# Mutating a minibinder against the plasmid stabilization protein ParE

The starting design is a 92-residue minibinder that sits against a helix and a neighbouring strand of ParE, a plasmid stabilization system protein from Pseudomonadota. Every structure and every effect on binding described here is computed, with no experimental measurement behind it.

Target sequence: MAAKRAGETILKSVRALGVNPRMGRLVEDLPEQYREWLIDFGDSGYVARYRIDGDTLTILAVRHLKEAGF

Starting binder sequence: SAAIEQLEAILSEVKNPESRKELARFIAFLEKNPDLDVRVLPMIKGGKYIFPIKITDKKTGRTVSFKLSLEQFQNDAAAVREALEKAQALVQ

Predicted structure:
């Protein structure tokens, strides 16, 4: 049976962010450098909060959608 | 864990035999040592994928941190072996 695929989904999403860093949504009450991107798998997913500083994109946190109140 | 799953996903893309062998050994070590907390938060810098890795022994609080780029996972078996050695030193 295949292993749980959260890690594969996270990598695919990070690669998509590498191609298009601004596809995540701006975060209310935070500066324009901060964005959130939905990392989806199956019936649940994760939110990755990240920050863009020039040519650098840094993942700051990854949290589960249900625990984050979405 | 999501960190181990990320490493396994990277392993599936590694074609260099020596790099693949070392990464598989690293993953196996982490799986055999569940008291090690492994965290990986990917970073993209200048179009390059970088994986900061932090490993903490939950019993002792001892920690190691290092970064490996995707290119290093794929082509630098020595860097991956060094990462394994750092993790092994936590339990010794």

The binder's first strand pairs with the target strand, through backbone hydrogen bonds from Pro42 to target Ile59 and from Ile44 to target Leu57. Binder Gly46 continues the pairing to target Asp55. From the binder's second strand, Tyr49 lies against target Val14 and Arg15, and Phe51 against target Leu11. The binder's first helix meets the beginning of the target helix through Glu5, Gln6 and Ala9, and Glu13 in the following loop forms a salt bridge with target Arg15.

Each trial mutates the incumbent, the best design so far, and is compared with it.

## Trial 1: Q6W

Q6W, in the binder's first helix, is predicted to improve binding and gives a new incumbent. Gln6 rests only on target Gly7, whereas Trp6 reaches Ile10 and Leu11 on the target helix and Ile59 and Val62 on the target strand. The broad indole ring probably helps by covering the hydrophobic surface between the two. The neighbouring contacts shift as well: binder Glu5 loses its hydrogen bonds to the target backbone, Ala9 moves onto target Gly7 and Leu11, and Glu13 ends up near the like charge of target Glu8.

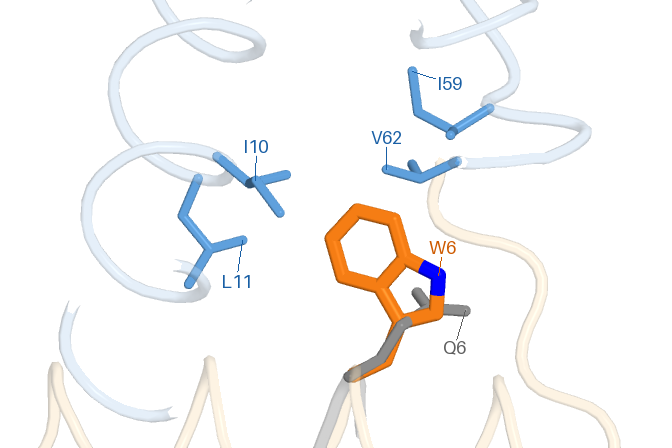
Q6W beside target Ile10, Leu11, Ile59 and Val62, with the old binder laid onto the new pose, the old side chain gray, the new one orange and target residues blue. These views use one predicted model apiece and draw its polar contacts as dashes; the text counts only contacts that most of the models share.

## Trial 2: L70D

With L70D in the third helix, the design ranks about level with the incumbent, which stays. Leu70 only grazes target Arg15, while Asp70 forms a salt bridge with it. Contacts come and go elsewhere, and the losses include binder Trp6 against target Ile59 and binder Leu41 against target Thr58. These may offset the new charge pair.

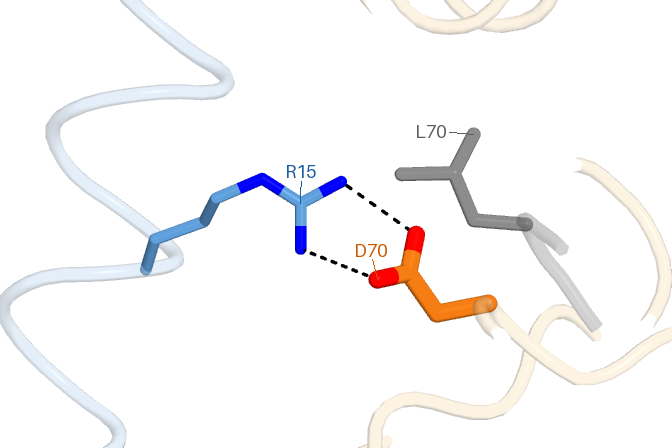
L70D beside target Arg15.

## Trial 3: A9K, P42I and I44V

The combination of A9K, P42I and I44V ranks lower and is dropped. In the incumbent, Ala9 sits against target Gly7 and Leu11, while Pro42 and Ile44 pair with the target strand. The mutant cannot be placed reliably on the target, so its contacts are unknown. A long lysine or a branched isoleucine may crowd a site that held a compact residue, but no single mutation can be blamed.

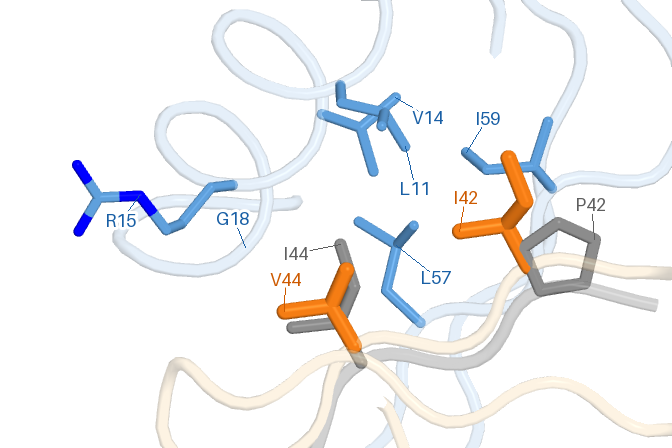
I44V and P42I with target Leu11, Val14, Arg15, Gly18, Leu57 and Ile59.

## Trial 4: W6L, R39L and I44V

Together, W6L, R39L and I44V leave predicted affinity about the same, and none is carried forward. Leu6 keeps the contacts with target Ile10 and Leu11 but falls short of Ile59 and Val62. Val44 retains the backbone bond to target Leu57 and trades contact with Val14 for Gly18. Binder position 39 has no consistent target contact with either side chain. The level result could conceal gains and losses that cancel.

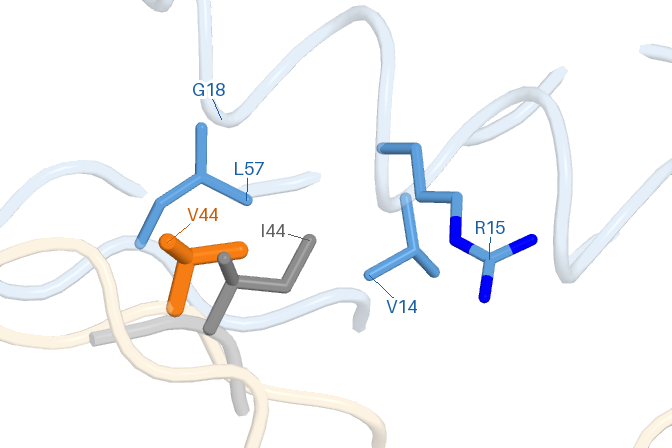
I44V with target Val14, Arg15, Gly18 and Leu57.

## Trial 5: K45E

K45E, at the end of the binder's first strand, scores about the same as the incumbent and is not kept. Lys45 lies against target Asp55, and Glu45 only brushes Asp55 and Thr56. That a charge reversal is tolerated beside an aspartate suggests the lysine's charge contributes little in this design.

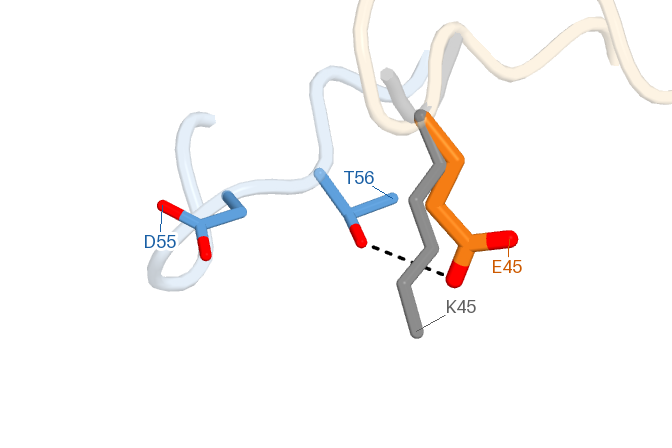
K45E beside target Asp55 and Thr56.

## Trial 6: P42A

Predicted affinity decreases with P42A, so proline stays. Ala42 preserves both the backbone hydrogen bond and the packing with target Ile59, but its binder neighbours lose contacts, Leu41 with target Thr58 and Met43 with target Thr56. Proline's ring restricts the backbone, and it may hold this stretch in a shape that fits the target strand.

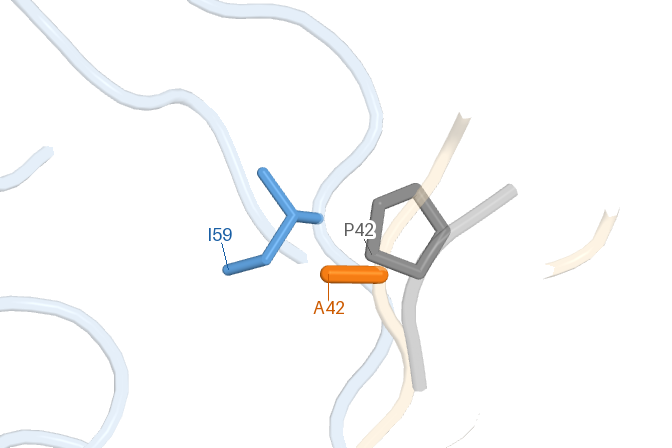
P42A beside target Ile59.

## Trial 7: I44V

On its own, I44V scores above the incumbent and is adopted. Valine, one carbon smaller, keeps the backbone bond to target Leu57 but gives up isoleucine's packing against Val14 and Leu57. Nearby, the backbone of binder Gly47 gains a hydrogen bond to target Arg15. The smaller side chain may let the adjoining loop settle more favorably. The result also hints that the other mutations in trial 4 masked a benefit.

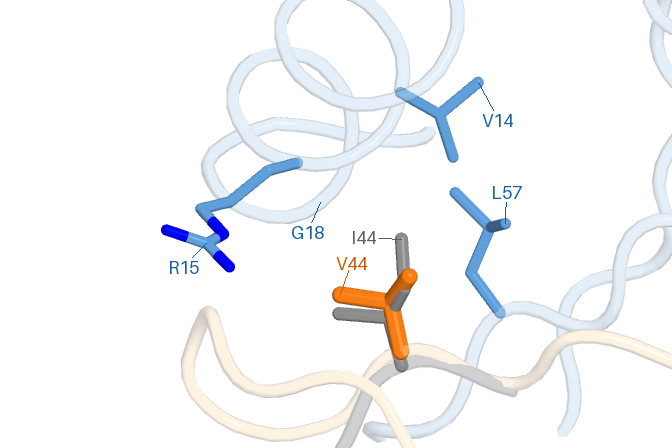
I44V among target Val14, Arg15, Gly18 and Leu57.

## Trial 8: P42W

P42W is predicted to impair binding severely and is discarded. Pro42 sits directly against target Ile59 within the strand pairing, and the tryptophan variant yields no dependable model of the complex. There is probably too little room for an indole where the two backbones must approach closely.

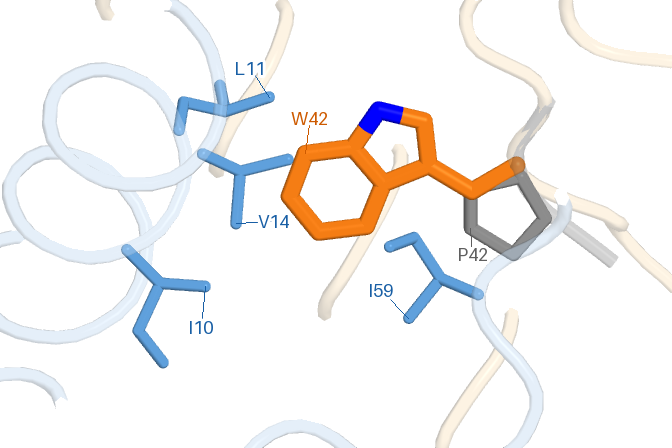
P42W with target Ile10, Leu11, Val14 and Ile59.

## Trial 9: K45Y

The K45Y variant ranks lower, and the incumbent stands. Lys45 now forms a salt bridge with target Asp55. Tyr45 lies against Asp55 and Thr56 without that pairing, and the hydrogen bond from binder Gly47 to target Arg15 disappears. Since glutamate is tolerated here in trial 5, albeit in an earlier incumbent, disturbance of the loop by the bulky ring may matter more than the lost charge.

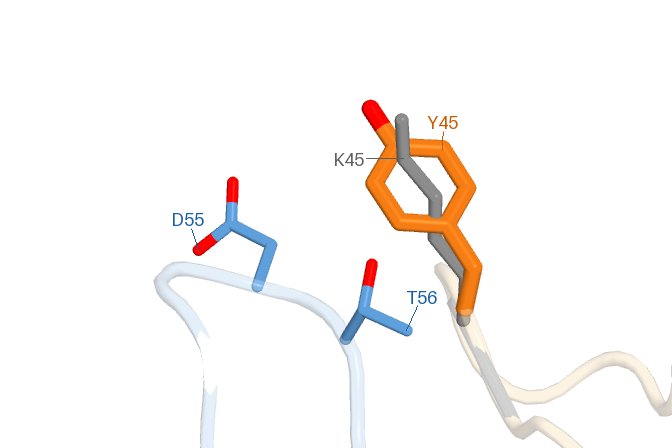
K45Y beside target Asp55 and Thr56.

## Trial 10: Y49L

Y49L, in the second strand, makes little difference to predicted affinity and is not retained. Tyr49 covers target Leu11, Val14 and Arg15 and donates a hydrogen bond to the Leu11 backbone, while Leu49 touches only Leu11. Binder Gly47 also loses its bond to target Arg15, and Val44 gains contact with target Gly18. The contacts do not explain why these losses cost so little.

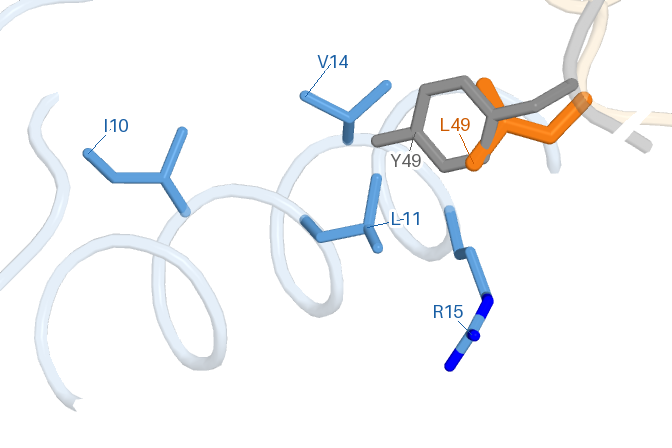
Y49L with target Ile10, Leu11, Val14 and Arg15.

## Trial 11: L70E

Predicted affinity increases with L70E, which joins the incumbent. Glu70 turns leucine's marginal contact with target Arg15 into a salt bridge, and no other contacts change. Aspartate forms the same bridge in trial 2 without a gain. Glutamate's extra methylene may let it reach the arginine without shifting the rest of the interface, although the two trials also differ at binder position 44.

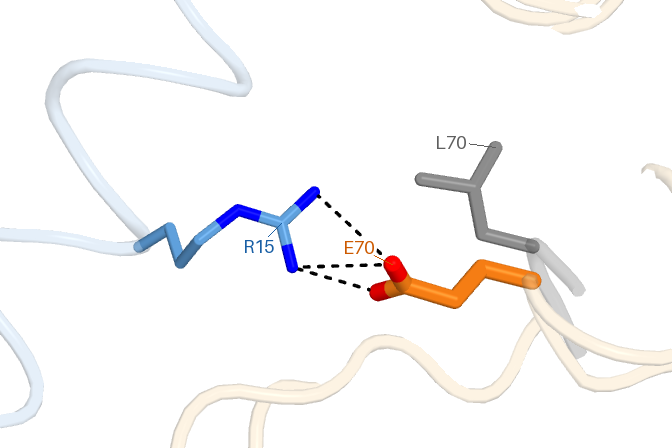
L70E beside target Arg15.

## Trial 12: F51L

F51L, in the second strand, ranks alongside the incumbent, so phenylalanine remains. By now Phe51 makes only a glancing contact with target Leu11, and Leu51 has no lasting contact at all. Binder Gly46 gains a backbone hydrogen bond with target Gly18. The aromatic ring appears to contribute little at the interface.

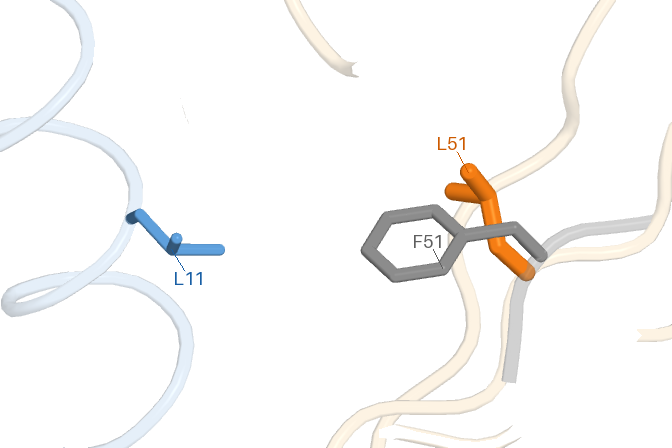
F51L beside target Leu11.

## Trial 13: L41E

The ranking hardly moves with L41E, which is set aside. Leu41 rests on target Thr58, whereas Glu41 only skims Thr58, Ile59 and Leu60. Successive side chains in a strand point to opposite faces, so position 41 probably faces away from the hydrophobic patch beside binder Pro42, where a charge could remain in water.

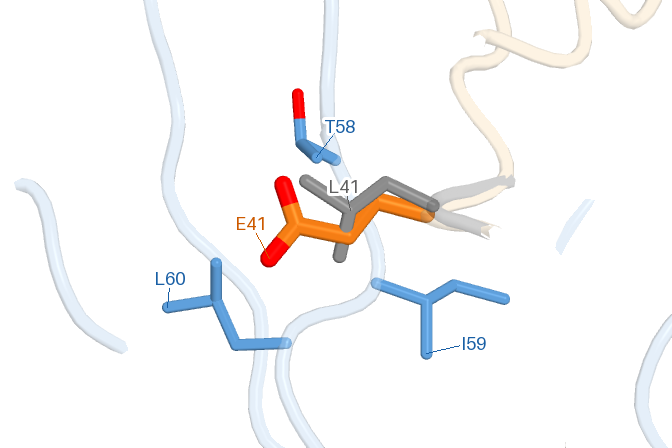
L41E with target Thr58, Ile59 and Leu60.

## Trial 14: G47W

G47W, in the loop between the binder's first two strands, scores below the incumbent and is dropped. Gly47 makes only faint contact with target Arg15 at this stage. Trp47 lies against that arginine and hydrogen-bonds to it through the backbone, so the contacts alone do not account for the decline. The turn may need a backbone shape that glycine adopts more easily.

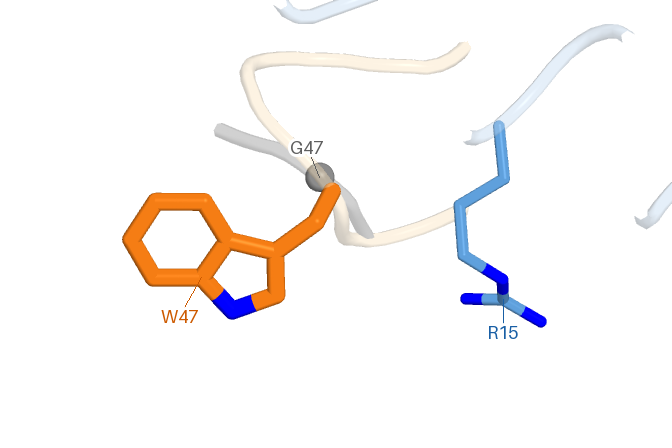
G47W beside target Arg15.

## Trial 15: P42E

With P42E, predicted affinity decreases sharply, and the incumbent is unchanged. Where Pro42 bonds to and rests against target Ile59, the glutamate variant has no trustworthy bound arrangement. Losing the ring while bringing a charge to a hydrophobic surface is a plausible cause. Alanine, tryptophan and glutamate all rank below proline, with small, nonpolar alanine costing least.

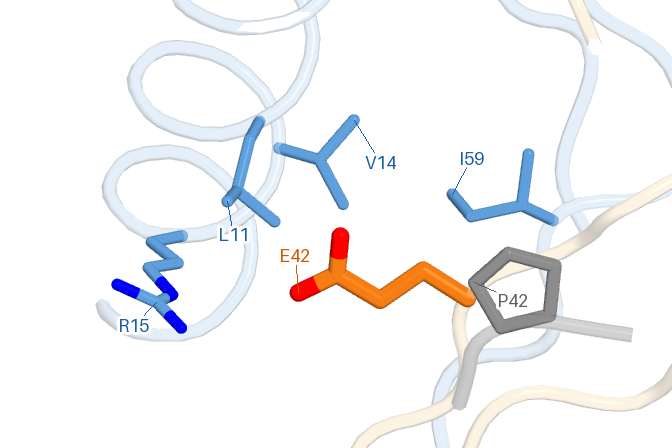
P42E with target Leu11, Val14, Arg15 and Ile59.

## Trial 16: E13P

E13P, just after the first helix, ranks higher and is carried forward. Glu13 sits close to target Glu8, another negative charge, while neutral Pro13 barely reaches it. Binder Ala9 gains contact with target Glu8, and Val44 with target Arg15. Relief of repulsion is a likely reason, though proline may also help by stiffening the loop.

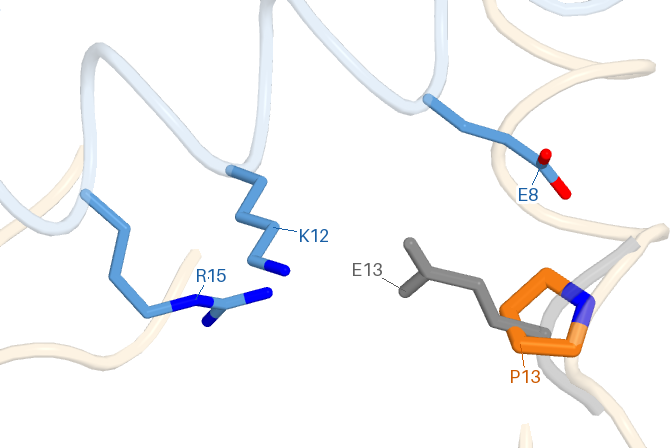
E13P with target Glu8, Lys12 and Arg15.

## Trial 17: W6F, S12Y and Y49F

Combining W6F, S12Y and Y49F is predicted to impair binding, and all three are dropped. Phe6 still meets target Ile10, Leu11 and Val62 but misses Ile59. Tyr12 touches target Glu8 without serine's hydrogen bond. Phe49 adds contact with target Val14 but lacks the hydroxyl for bonding to the backbone of Leu11 and Arg15. Contacts along the binder's first strand also rearrange. Each mutation removes an interaction, and their shares of the loss cannot be separated.

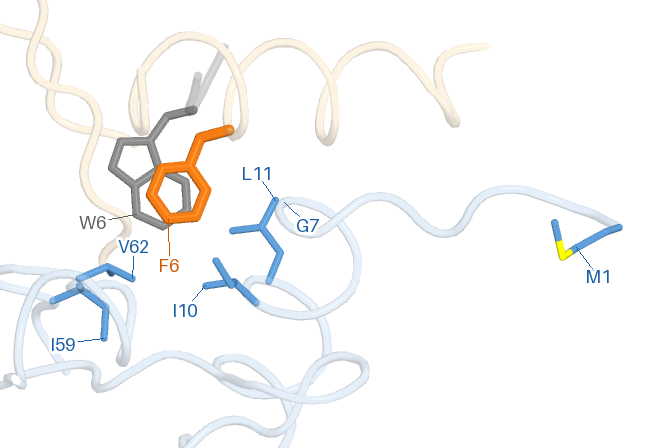
W6F with target Met1, Gly7, Ile10, Leu11, Ile59 and Val62.

## Trial 18: E5Q, K48V and Y49F

The design carrying E5Q, K48V and Y49F scores below the incumbent and is not kept. Neither Glu5 nor Gln5 holds a target contact, and Val48 loses lysine's slight touch on target Arg15. Phe49 again forfeits the hydrogen bonds to the target backbone, and binder Val44 again loses contact with Arg15. Y49F is a suspect because it recurs, but it is never tested alone, and the level result for Y49L in an earlier incumbent argues against the hydroxyl being essential.

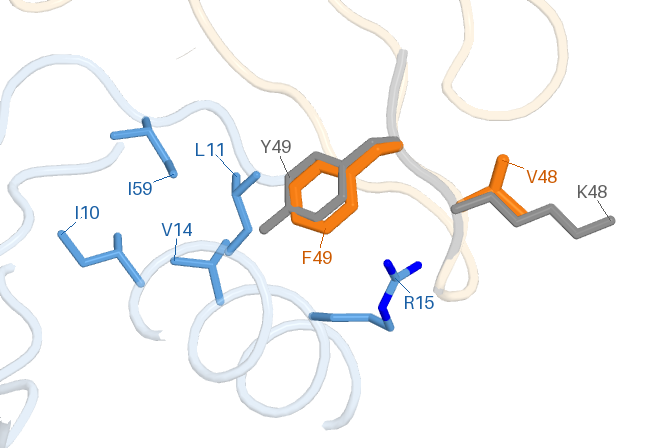
Y49F and K48V with target Ile10, Leu11, Val14, Arg15 and Ile59.

## Trial 19: A2M, L41T and P52A

As a group, A2M, L41T and P52A are predicted to improve binding, and the variant becomes the incumbent. Met2 reaches target Val62, where Ala2 makes no stable contact, and so extends the hydrophobic coverage beside binder Trp6. Thr41 touches target Thr58 more lightly than leucine does, and binder Met43 loses contact with target Thr56. Position 52 makes no regular target contact before or after. The methionine offers the most visible explanation, but threonine's preference for strands or the removal of a proline from the second strand could also contribute.

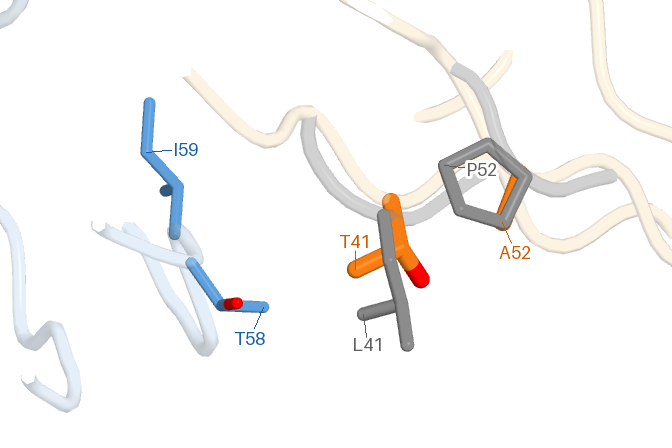
L41T and P52A with target Thr58 and Ile59.

## The final design

The best design overall comes from trial 19: SMAIEWLEAILSPVKNPESRKELARFIAFLEKNPDLDVRVTPMVKGGKYIFAIKITDKKTGRTVSFKLSEEQFQNDAAAVREALEKAQALVQ

It carries A2M, Q6W, E13P, L41T, I44V, P52A and L70E. It ranks far higher than the starting design, and its interface is predicted with confidence.

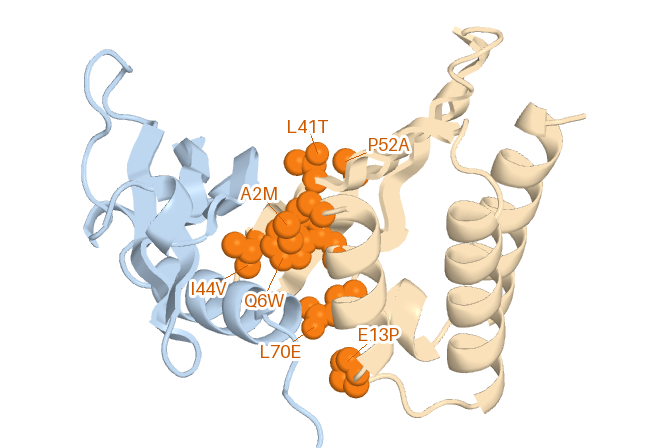
The whole final complex, with the target pale blue, the binder pale orange and the side chains that differ from the start as orange spheres.

## What ParE wants from a binder

The predictions favor a binder that pairs a strand with target Leu57 and Ile59 and keeps the side chains there compact. Proline is the preferred residue among those tried at binder position 42, and valine outranks isoleucine at 44. Bulk belongs on the first helix, where Trp6 spans target Ile10, Leu11, Ile59 and Val62, possibly helped by Met2.

Target Arg15 is the main polar anchor in the model, meeting binder Glu70, Tyr49 and the Gly47 backbone. Glutamate at 70 brings a predicted gain that is not seen with aspartate. Binder Ser12 hydrogen-bonds to target Glu8 and Lys45 pairs with target Asp55, although the value of these two bonds is less certain. Positions 41 and 51 tolerate the changes tried, and 49 accepts leucine.

The predictions argue against a negative charge at binder position 13 near target Glu8, large aromatic residues at 45 or 47, and above all a bulky or acidic replacement for Pro42.